The target was the small, acid-soluble spore protein Tlp from Bacillales.

Target sequence: MSNQPQHNSGEHQAKIKKMEQMITDTLDNVDKTEDAMKHAESAAQIEALKEENANRLESVEDARREIEEERSFL

Starting nanobody, numbered sequentially along the chain: EVQLVESGGGLVQPGGSLTLSCAASGFTFSDYIMAWYRQAPGKKRELVAAIFSSGLTLYMDSVKGRFTISRDNAKNSVYLQMNSLRAEDTAVYYCARHPHSRGVGISWGQGTLVTVSS

This is the structural model for those sequences.
């Protein structure tokens, strides 16, 4: 089969593609969660949804940094 | 105040091209993730493409290879080049600023209509 050390670019590219899809889905979920806040029944529910979105945005930035790191191996 | 003003929508035939533009003001444009979303009739709004301050770009699968998001920080503008348009691309397209700090939500433009029809 392929020699792993000589053909690592495909593995890095696949990891990048997976992380890009995760970021795309996460940003879409931020939008959906903002919509959910419009129908929240309590202040506690709104605060929980805001916290979820804050965590999503931190994860998006972390994943962006990982993509840049992965690209440095190409 | 944050303002996002889209333009460039219109009627186009399948296989055609359009460029959408979004002029932004009221914030430090270069610090933010900017995005295009779309909402087709009877459907929920969906992310189409995003561009980070670093220049990293992301696309939904159905538009990869056909659409290109770009930004010009000197002009406080974000663009969506749409090529090889299909009927299913018909939607209102929204420019969006994603937050980068807690407690700040997404800011939206008013949208620009793209109709792909023969």
């Amino acid at each position: 089969m392929s020699n792993q050390p000589q053909h690592n670019s495909g593995e890095h590219q696949a990891k990048i593609k997976k992380m890009e899809q995760m970021i795309t889905d996460t940003l879409d979920n931020v939008d959906k969660t903002e919509d959910a806040m419009k129908h929240a029944e309590s202040a506690a529910q709104i605060e929980a949804l805001k916290e979820e979105n804050a965590n999503r945005l931190e994860s998006v930035e972390d994943a962006r940094r990982e993509i840049e790191e992965e690209r440095s191996f190409l | 105040e944050v303002q996002l003003v889209e333009s460039g929508g219109g009627l186009v035939q399948p296989g055609g091209s359009l460029t959408l533009s979004c002029a932004a003001s009221g914030f430090t444009f270069s610090d933010y993730i900017m995005a295009w979303y779309r909402q087709a009739p009877g459907k929920k709004r969906e992310l189409v493409a995003a561009i980070f301050s670093s220049g990293l770009t992301l696309y939904m699968d159905s538009v990869k290879g056909r659409f290109t998001i770009s930004r010009d920080n000197a002009k406080n503008s974000v663009y969506l080049q749409m090529n090889s348009l299909r009927a299913e691309d018909t939607a209102v397209y929204y420019c969006a600023r994603h937050p980068h700090s807690r407690g700040v939500g997404i800011s939206w433009g008013q949208g620009t209509l793209v109709t792909v029809s023969s």

All structures and binding effects described here were computed rather than measured.

## Variant 1: Phe52Gly

Phe52, in the binder's CDR2 loop, rested against target Ile23, Val60 and Arg64. The model said that Phe52Gly greatly weakened the interface, and it could no longer place the binder reliably. Removing the whole side chain probably left this partly hydrophobic patch uncovered and made the loop more flexible. The starting design remained the template.

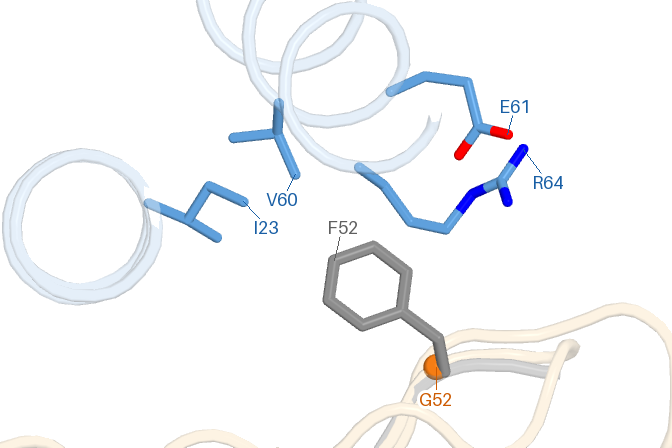
Phe52Gly, with the old side chain in gray, the new residue in orange, and target Ile23, Val60, Glu61 and Arg64 in blue. Only one of the repeated predictions is pictured each time, with dashes for its possible hydrogen bonds; a bond that most other predictions lack is treated as absent in the text.

## Variant 2: Tyr59Leu

Tyr59, also in CDR2, only grazed target Thr24. In the Tyr59Leu variant, the binder's predicted hold on the target was far weaker, with no dependable binding geometry. So light a contact did not explain the loss, though the ring may have supported the binder's own structure. The swap was dropped.

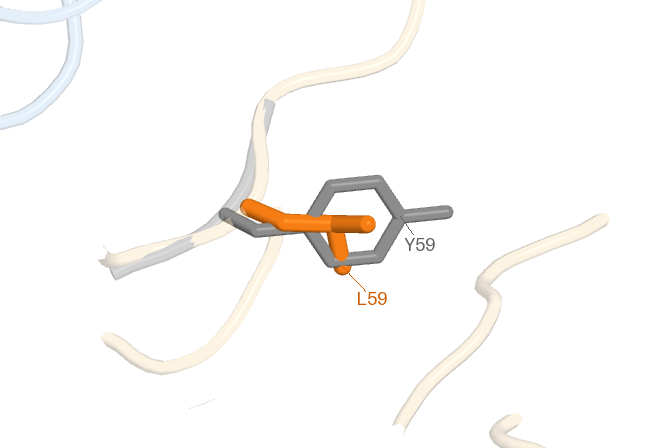
Tyr59Leu, with no target residue near enough to show.

## Variant 3: Phe52Leu + Ser54Asp + Gly105Arg

In CDR2, Phe52 covered target Ile23, Val60 and Arg64, and Ser54 hydrogen-bonded to target Glu68. Gly105 in CDR3 brushed target Glu34. On this prediction, the three swaps together made binding stronger, and the variant became the template.

Leu52 kept the contact with target Arg64, while Asp54 lay against the same arginine and formed a salt bridge with it. Arg105 leaned on target Glu34. Elsewhere, binder Ile33 gained contact with target Leu27, and binder Leu56 came away from Arg64. The new charge pair was a plausible source of the gain, but no swap was tested separately.

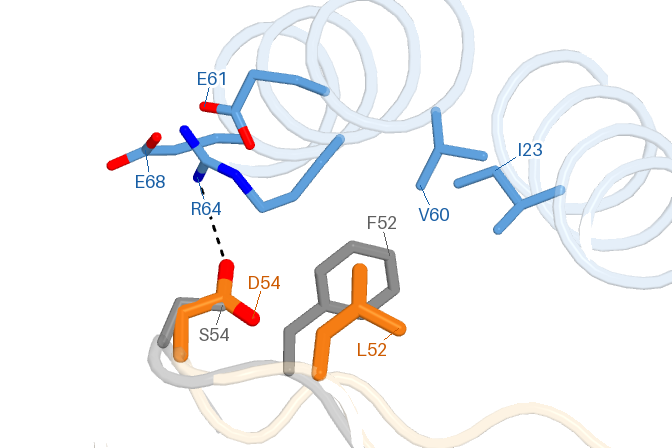
Phe52Leu + Ser54Asp beside target Ile23, Val60, Glu61, Arg64 and Glu68.

## Variant 4: Asp54Ser + Leu56Ile + Arg105Gly

Binder Asp54 paired with target Arg64, and Arg105 lay against target Glu34. Leu56 in CDR2 skimmed target Glu20, Ile23, Ile67 and Arg71. The combined change was predicted to hurt binding badly, and the template was kept.

No reliable complex emerged. Losing the salt bridge may have mattered, as may placing a beta-branched side chain at position 56, but neither could be separated from the loss of Arg105.

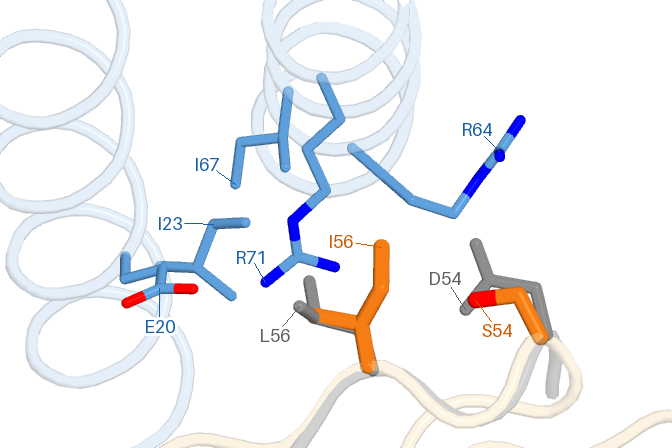
Asp54Ser + Leu56Ile with target Glu20, Ile23, Arg64, Ile67 and Arg71.

## Variant 5: His98Ile + Arg105Gly

Both swaps fell in CDR3, where His98 touched target Leu27 and Val30, and Arg105 touched target Glu34. When the pair was tried, binding rose, per the model, and both were carried into the template.

Ile98 sat against target Leu27, Gly105 barely reached Glu34, and binder Ile33 lost its contact with Leu27. The gain therefore did not come with added contacts. An aliphatic side chain may have suited the target's leucine better than a polar imidazole, although removing the arginine could also have helped.

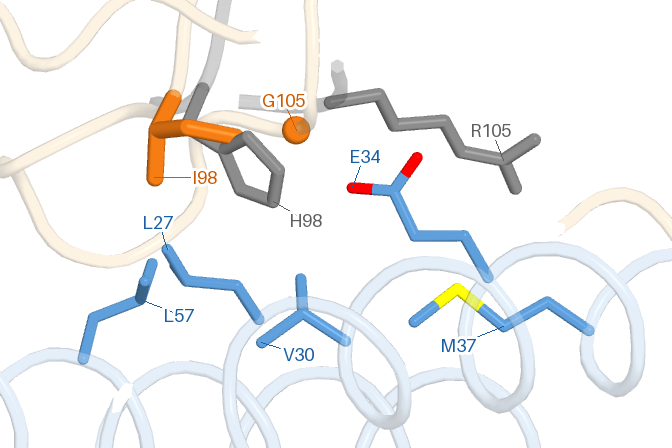
His98Ile + Arg105Gly with target Leu27, Val30, Glu34, Met37 and Leu57.

## Variant 6: Leu56Glu

Binder Leu56 made only glancing contact with target Glu20, Ile67 and Arg71. According to the model, Leu56Glu severely weakened the interface, leaving the binder's placement uncertain. A carboxylate might have paired with Arg71, but target Glu20 and Glu68 and the binder's own Asp54 probably made this a poor place for more negative charge. Losing hydrophobic character was another possible cost. The template stood.

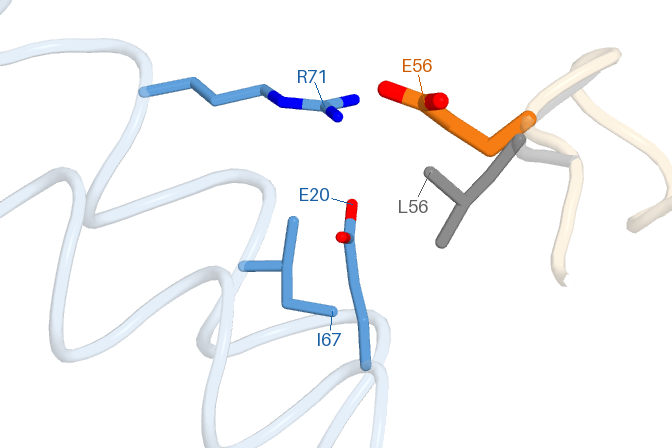
Leu56Glu near target Glu20, Ile67 and Arg71.

## Variant 7: Val104Asp

Val104 in CDR3 had no persistent contact with the target. In the Val104Asp variant, the binder's computed hold was stronger, and this became the template.

Asp104 made no lasting contact either. However, binder Ser101 now hydrogen-bonded to target Glu58 and to the backbone of target Ala54. The effect was probably indirect, with aspartate favoring a loop shape that fitted this helix, or tolerating solvent better than valine.

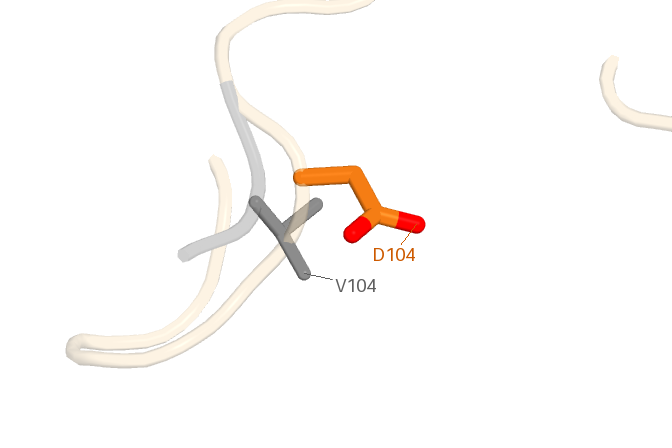
Val104Asp, with no target residue close enough to draw.

## Variant 8: Leu52Asp

Binder Leu52 lay against target Arg64. On this prediction, Leu52Asp made binding far weaker, and no trustworthy bound arrangement was found. Despite the nearby positive charge, this position seemed to need nonpolar bulk, perhaps to cover the hydrocarbon stem of the arginine. Leucine stayed in the template.

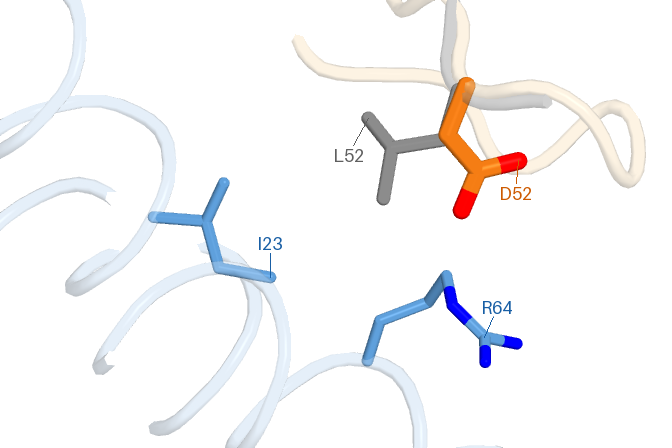
Leu52Asp beside target Ile23 and Arg64.

## Variant 9: Arg102His + Ile106Asn

In CDR3, Arg102 formed a salt bridge with target Glu51 and touched Ala54. Binder Ile106 nestled among target Val30, Asp31 and Glu34, with a backbone hydrogen bond to Glu34. The double change hurt predicted binding and was not kept.

His102 only brushed target Glu51, Ala54 and Glu58. Asn106 retained both interactions with Glu34 but lost Val30 and Asp31. Either the missing salt bridge or the reduced packing could have caused the decline.

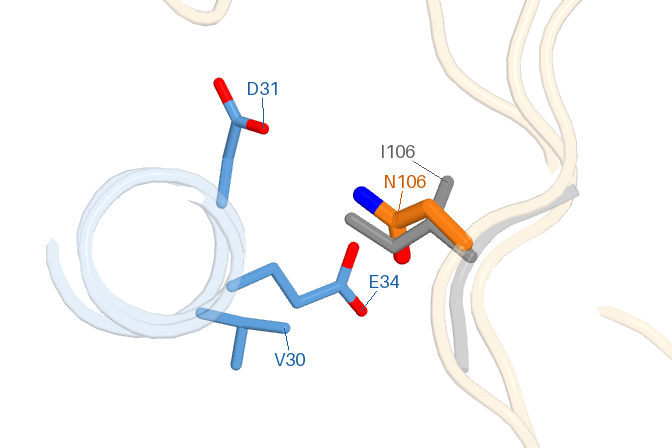
Ile106Asn with target Val30, Asp31 and Glu34.

## Variant 10: Leu58Ile + Ser101Tyr

Leu58 in CDR2 rested on target Glu20 and Ile23, while Ser101 in CDR3 hydrogen-bonded to target Ala54 and Glu58. With both swaps in place, modelled binding dropped, so the template was retained.

Ile58 added target Thr24 to the existing contacts, and binder Leu47 and Leu56 reached target Leu27 and Ile67, respectively. Tyr101 lay against Glu58 without serine's hydrogen bonds. The bulky ring may have fitted poorly where a short side chain had approached the helix backbone.

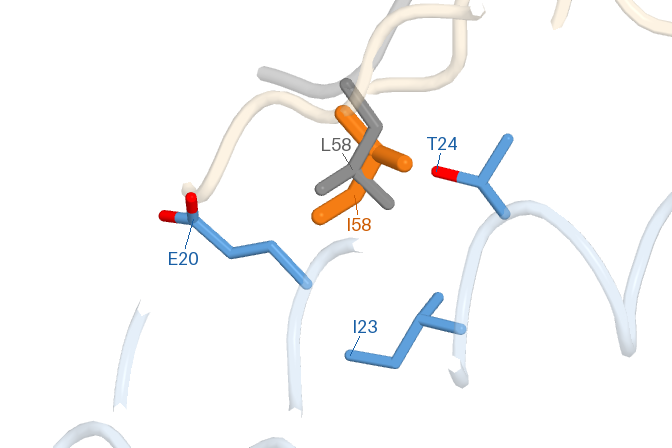
Leu58Ile beside target Glu20, Ile23 and Thr24.

## Variant 11: Asp54Ser + Ile98His

These swaps restored two starting residues, replacing the aspartate paired with target Arg64 and the isoleucine against target Leu27. The model indicated a much weaker interface and gave no credible complex. The template did not change.

The result suggested that the salt bridge, the aliphatic contact or both were important, and that Asp104 could not make up for their joint loss.

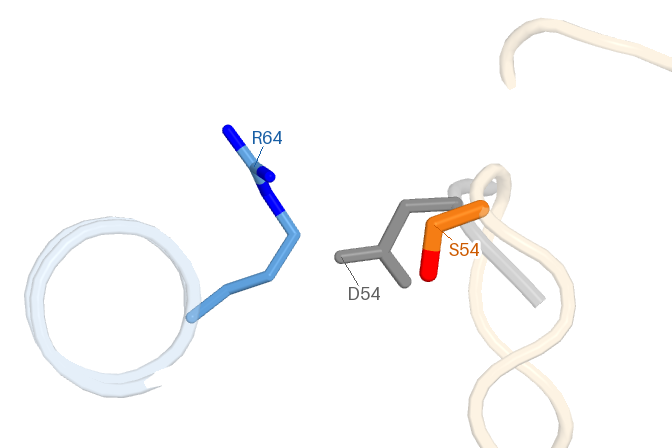
Asp54Ser next to target Arg64.

## Variant 12: Ile98Val + Ser101Lys

Binder Ile98 touched target Leu27, and Ser101 bonded to target Glu58 and the Ala54 backbone. In this variant, the binder's hold was predicted to be weaker, and neither swap was adopted.

Val98 still reached Leu27, whereas Lys101 found no stable partner, even with a target glutamate nearby. Lysine may have been too long and mobile for the site, though the smaller valine could have shared the blame.

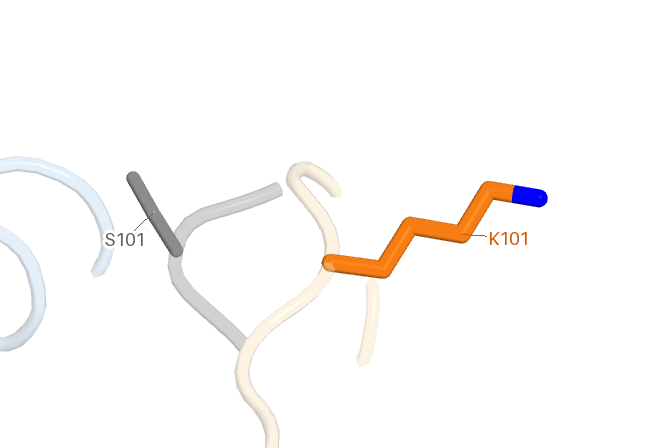
Ser101Lys, with no target residue within drawing range.

## Variant 13: Leu52Tyr + Pro99Gly

Leu52 in CDR2 contacted target Arg64, and Pro99 in CDR3 sat against target Leu57. On this prediction, the pair made binding much weaker, and it was set aside.

Tyr52 met target Val60 and Arg64 and hydrogen-bonded to the Val60 backbone, but Gly99 scarcely reached Leu57. Binder Ser101 lost its hydrogen bonds, Leu47 shifted its packing from target Asp28 to Leu27, and binder Leu56 gained target Ile67. Replacing rigid proline with glycine may have loosened CDR3, or the larger tyrosine may have displaced the binder.

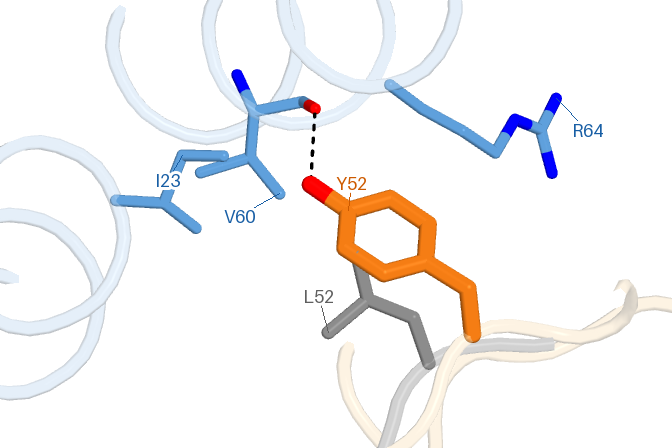
Leu52Tyr with target Ile23, Val60 and Arg64.

## Variant 14: Leu56Gln

Binder Leu56 lightly touched target Glu20, Ile67 and Arg71. The Leu56Gln change hurt computed binding severely, and leucine was retained.

Gln56 gained a hydrogen bond to target Arg71, but binder Asp54 now sat close to the like-charged target Glu68. In CDR3, the Ser101 hydrogen bonds and the Arg102 salt bridge disappeared. A local polar contact appeared to come at the price of the wider fit. Since neutral glutamine fared badly too, charge alone probably did not explain the Leu56Glu result.

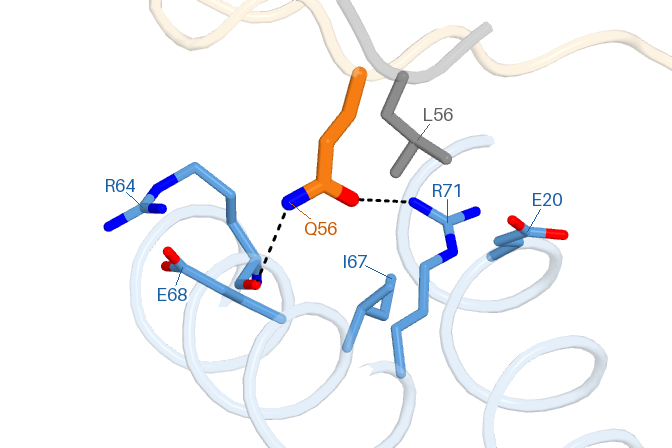
Leu56Gln among target Glu20, Arg64, Ile67, Glu68 and Arg71.

## Variant 15: Leu52Asp + Pro99Leu

Binder Leu52 and Pro99 rested on target Arg64 and Leu57, respectively. When these swaps were tried, binding fell sharply, per the model, and the binder had no well-defined position. Leu52Asp had already done comparable damage alone, so the variant revealed little about leucine at position 99. The template was kept.

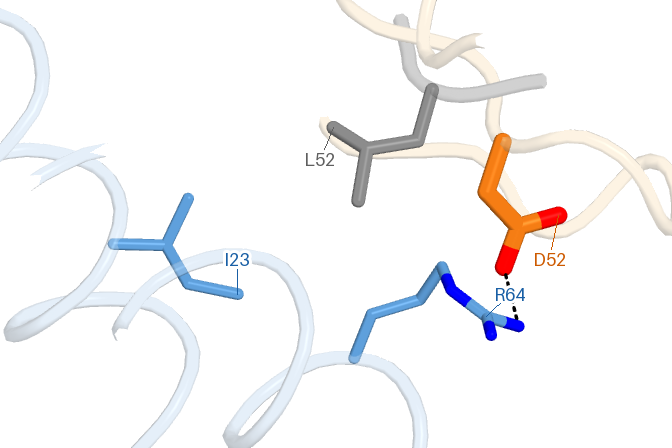
Leu52Asp with target Ile23 and Arg64.

## Variant 16: Leu58Tyr + Pro99Ala + Arg102Gly

Binder Leu58 lay on target Glu20 and Ile23, Pro99 met target Leu57, and Arg102 engaged target Glu51 and Ala54. The model said that the three swaps weakened the interface drastically, and none was carried forward.

The complex was too uncertain to read contacts from. Glycine necessarily removed the charge that paired with Glu51, while alanine may have relaxed CDR3 and tyrosine may have crowded the target helix. Their separate costs remained unknown.

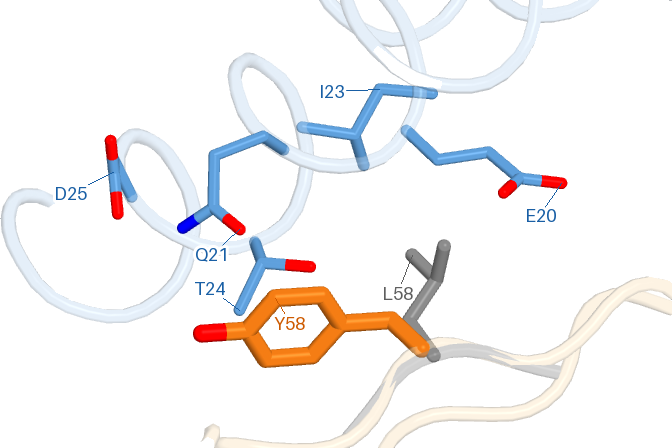
Leu58Tyr near target Glu20, Gln21, Ile23, Thr24 and Asp25.

## Variant 17: Leu52Val + Tyr59Phe + Pro99Leu

Binder Leu52 touched target Arg64, Tyr59 grazed target Thr24, and Pro99 touched target Leu57. In this variant, the binder's expected hold was far weaker, with no convincing bound structure, and the template stayed.

Valine shortened the reach of position 52, phenylalanine removed a hydroxyl, and leucine released proline's backbone constraint. Every variant that replaced Pro99 fared very poorly, but each carried other swaps, so the case for proline was only circumstantial.

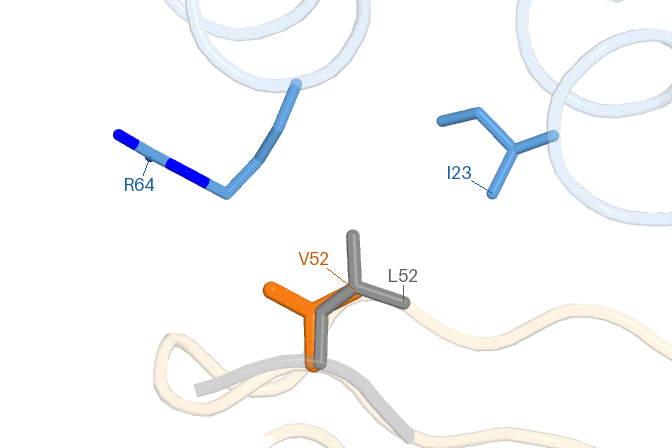
Leu52Val beside target Ile23 and Arg64.

## Variant 18: Leu58Ile

Binder Leu58 sat against target Glu20 and Ile23. On this prediction, Leu58Ile left binding about the same, and the template kept leucine.

Ile58 again added target Thr24, while binder Leu47 and Leu56 reached target Leu27 and Ile67. Ser101 lost its hydrogen bonds but settled against target Ala54, so those bonds seemed replaceable. The neutral result also pointed to Ser101Tyr as the likely liability in variant 10.

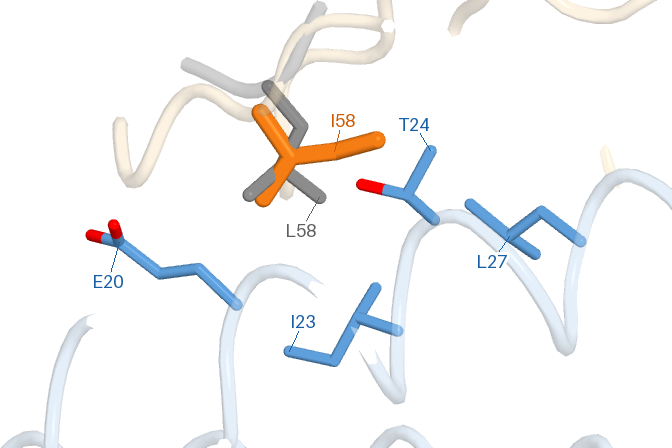
Leu58Ile with target Glu20, Ile23, Thr24 and Leu27.

## Variant 19: Leu58Trp

This swap put an indole ring where binder Leu58 met target Glu20 and Ile23. The change was predicted to hurt binding heavily, yielded no reliable placement and was dropped. With leucine and isoleucine both tolerated, the simplest inference was that tryptophan was too large for the space against this helix.

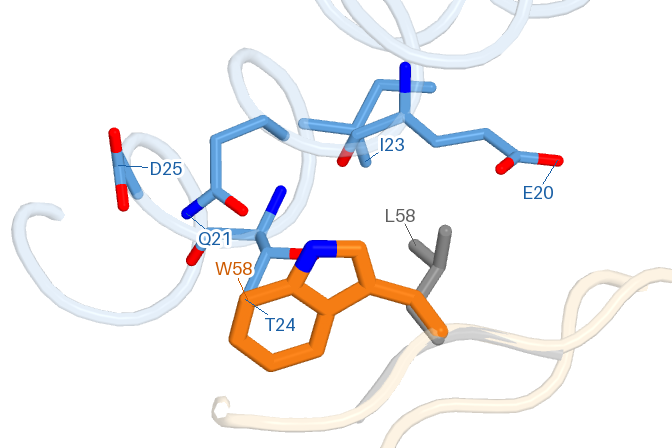
Leu58Trp near target Glu20, Gln21, Ile23, Thr24 and Asp25.

## The resulting design

The best design was variant 7, which differed from the start by Phe52Leu + Ser54Asp + His98Ile + Val104Asp. It was predicted to bind far better than the starting nanobody, and its interface was modelled with confidence.

Final sequence: EVQLVESGGGLVQPGGSLTLSCAASGFTFSDYIMAWYRQAPGKKRELVAAILSDGLTLYMDSVKGRFTISRDNAKNSVYLQMNSLRAEDTAVYYCARIPHSRGDGISWGQGTLVTVSS

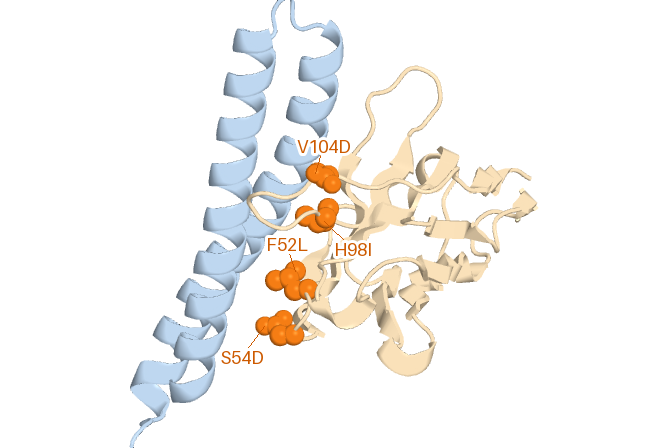
The whole final complex, with the target in pale blue, the binder in pale orange and the side chains that differ from the start as orange spheres.

## What the predictions favored

The binder met a helical, largely acidic surface, partly through framework residues that were never varied. Tyr37 and Trp108 lay against target Asp31, and Arg45 formed a salt bridge with it. Tyr37 also hydrogen-bonded to the backbone of target Leu27, while binder Leu47 covered target Thr24 and Asp28.

In CDR2, the predictions favored a hydrophobic side chain at 52 together with aspartate at 54, both directed at target Arg64. Position 58 suited a medium aliphatic residue, leucine or isoleucine, against target Glu20 and Ile23. Binder Leu56 and Tyr59 were worth preserving despite their faint contacts.

In CDR3, the favored design set nonpolar Ile98, Pro99 and Ile106 against target Leu27, Leu57 and Val30, respectively. It placed a small serine at 101 beside target Ala54 and Glu58, and paired Arg102 with target Glu51. Most of that evidence came from combined swaps. Only Asp104 improved predicted binding as a single swap, and it did so without steady target contact.

The predictions disfavored glycine or aspartate at binder position 52, glutamate or glutamine at 56, tryptophan at 58, leucine at 59 and, probably, large side chains at 101. They also argued against choosing a charged residue merely because an opposite charge lay nearby, particularly where it displaced a leucine in CDR2.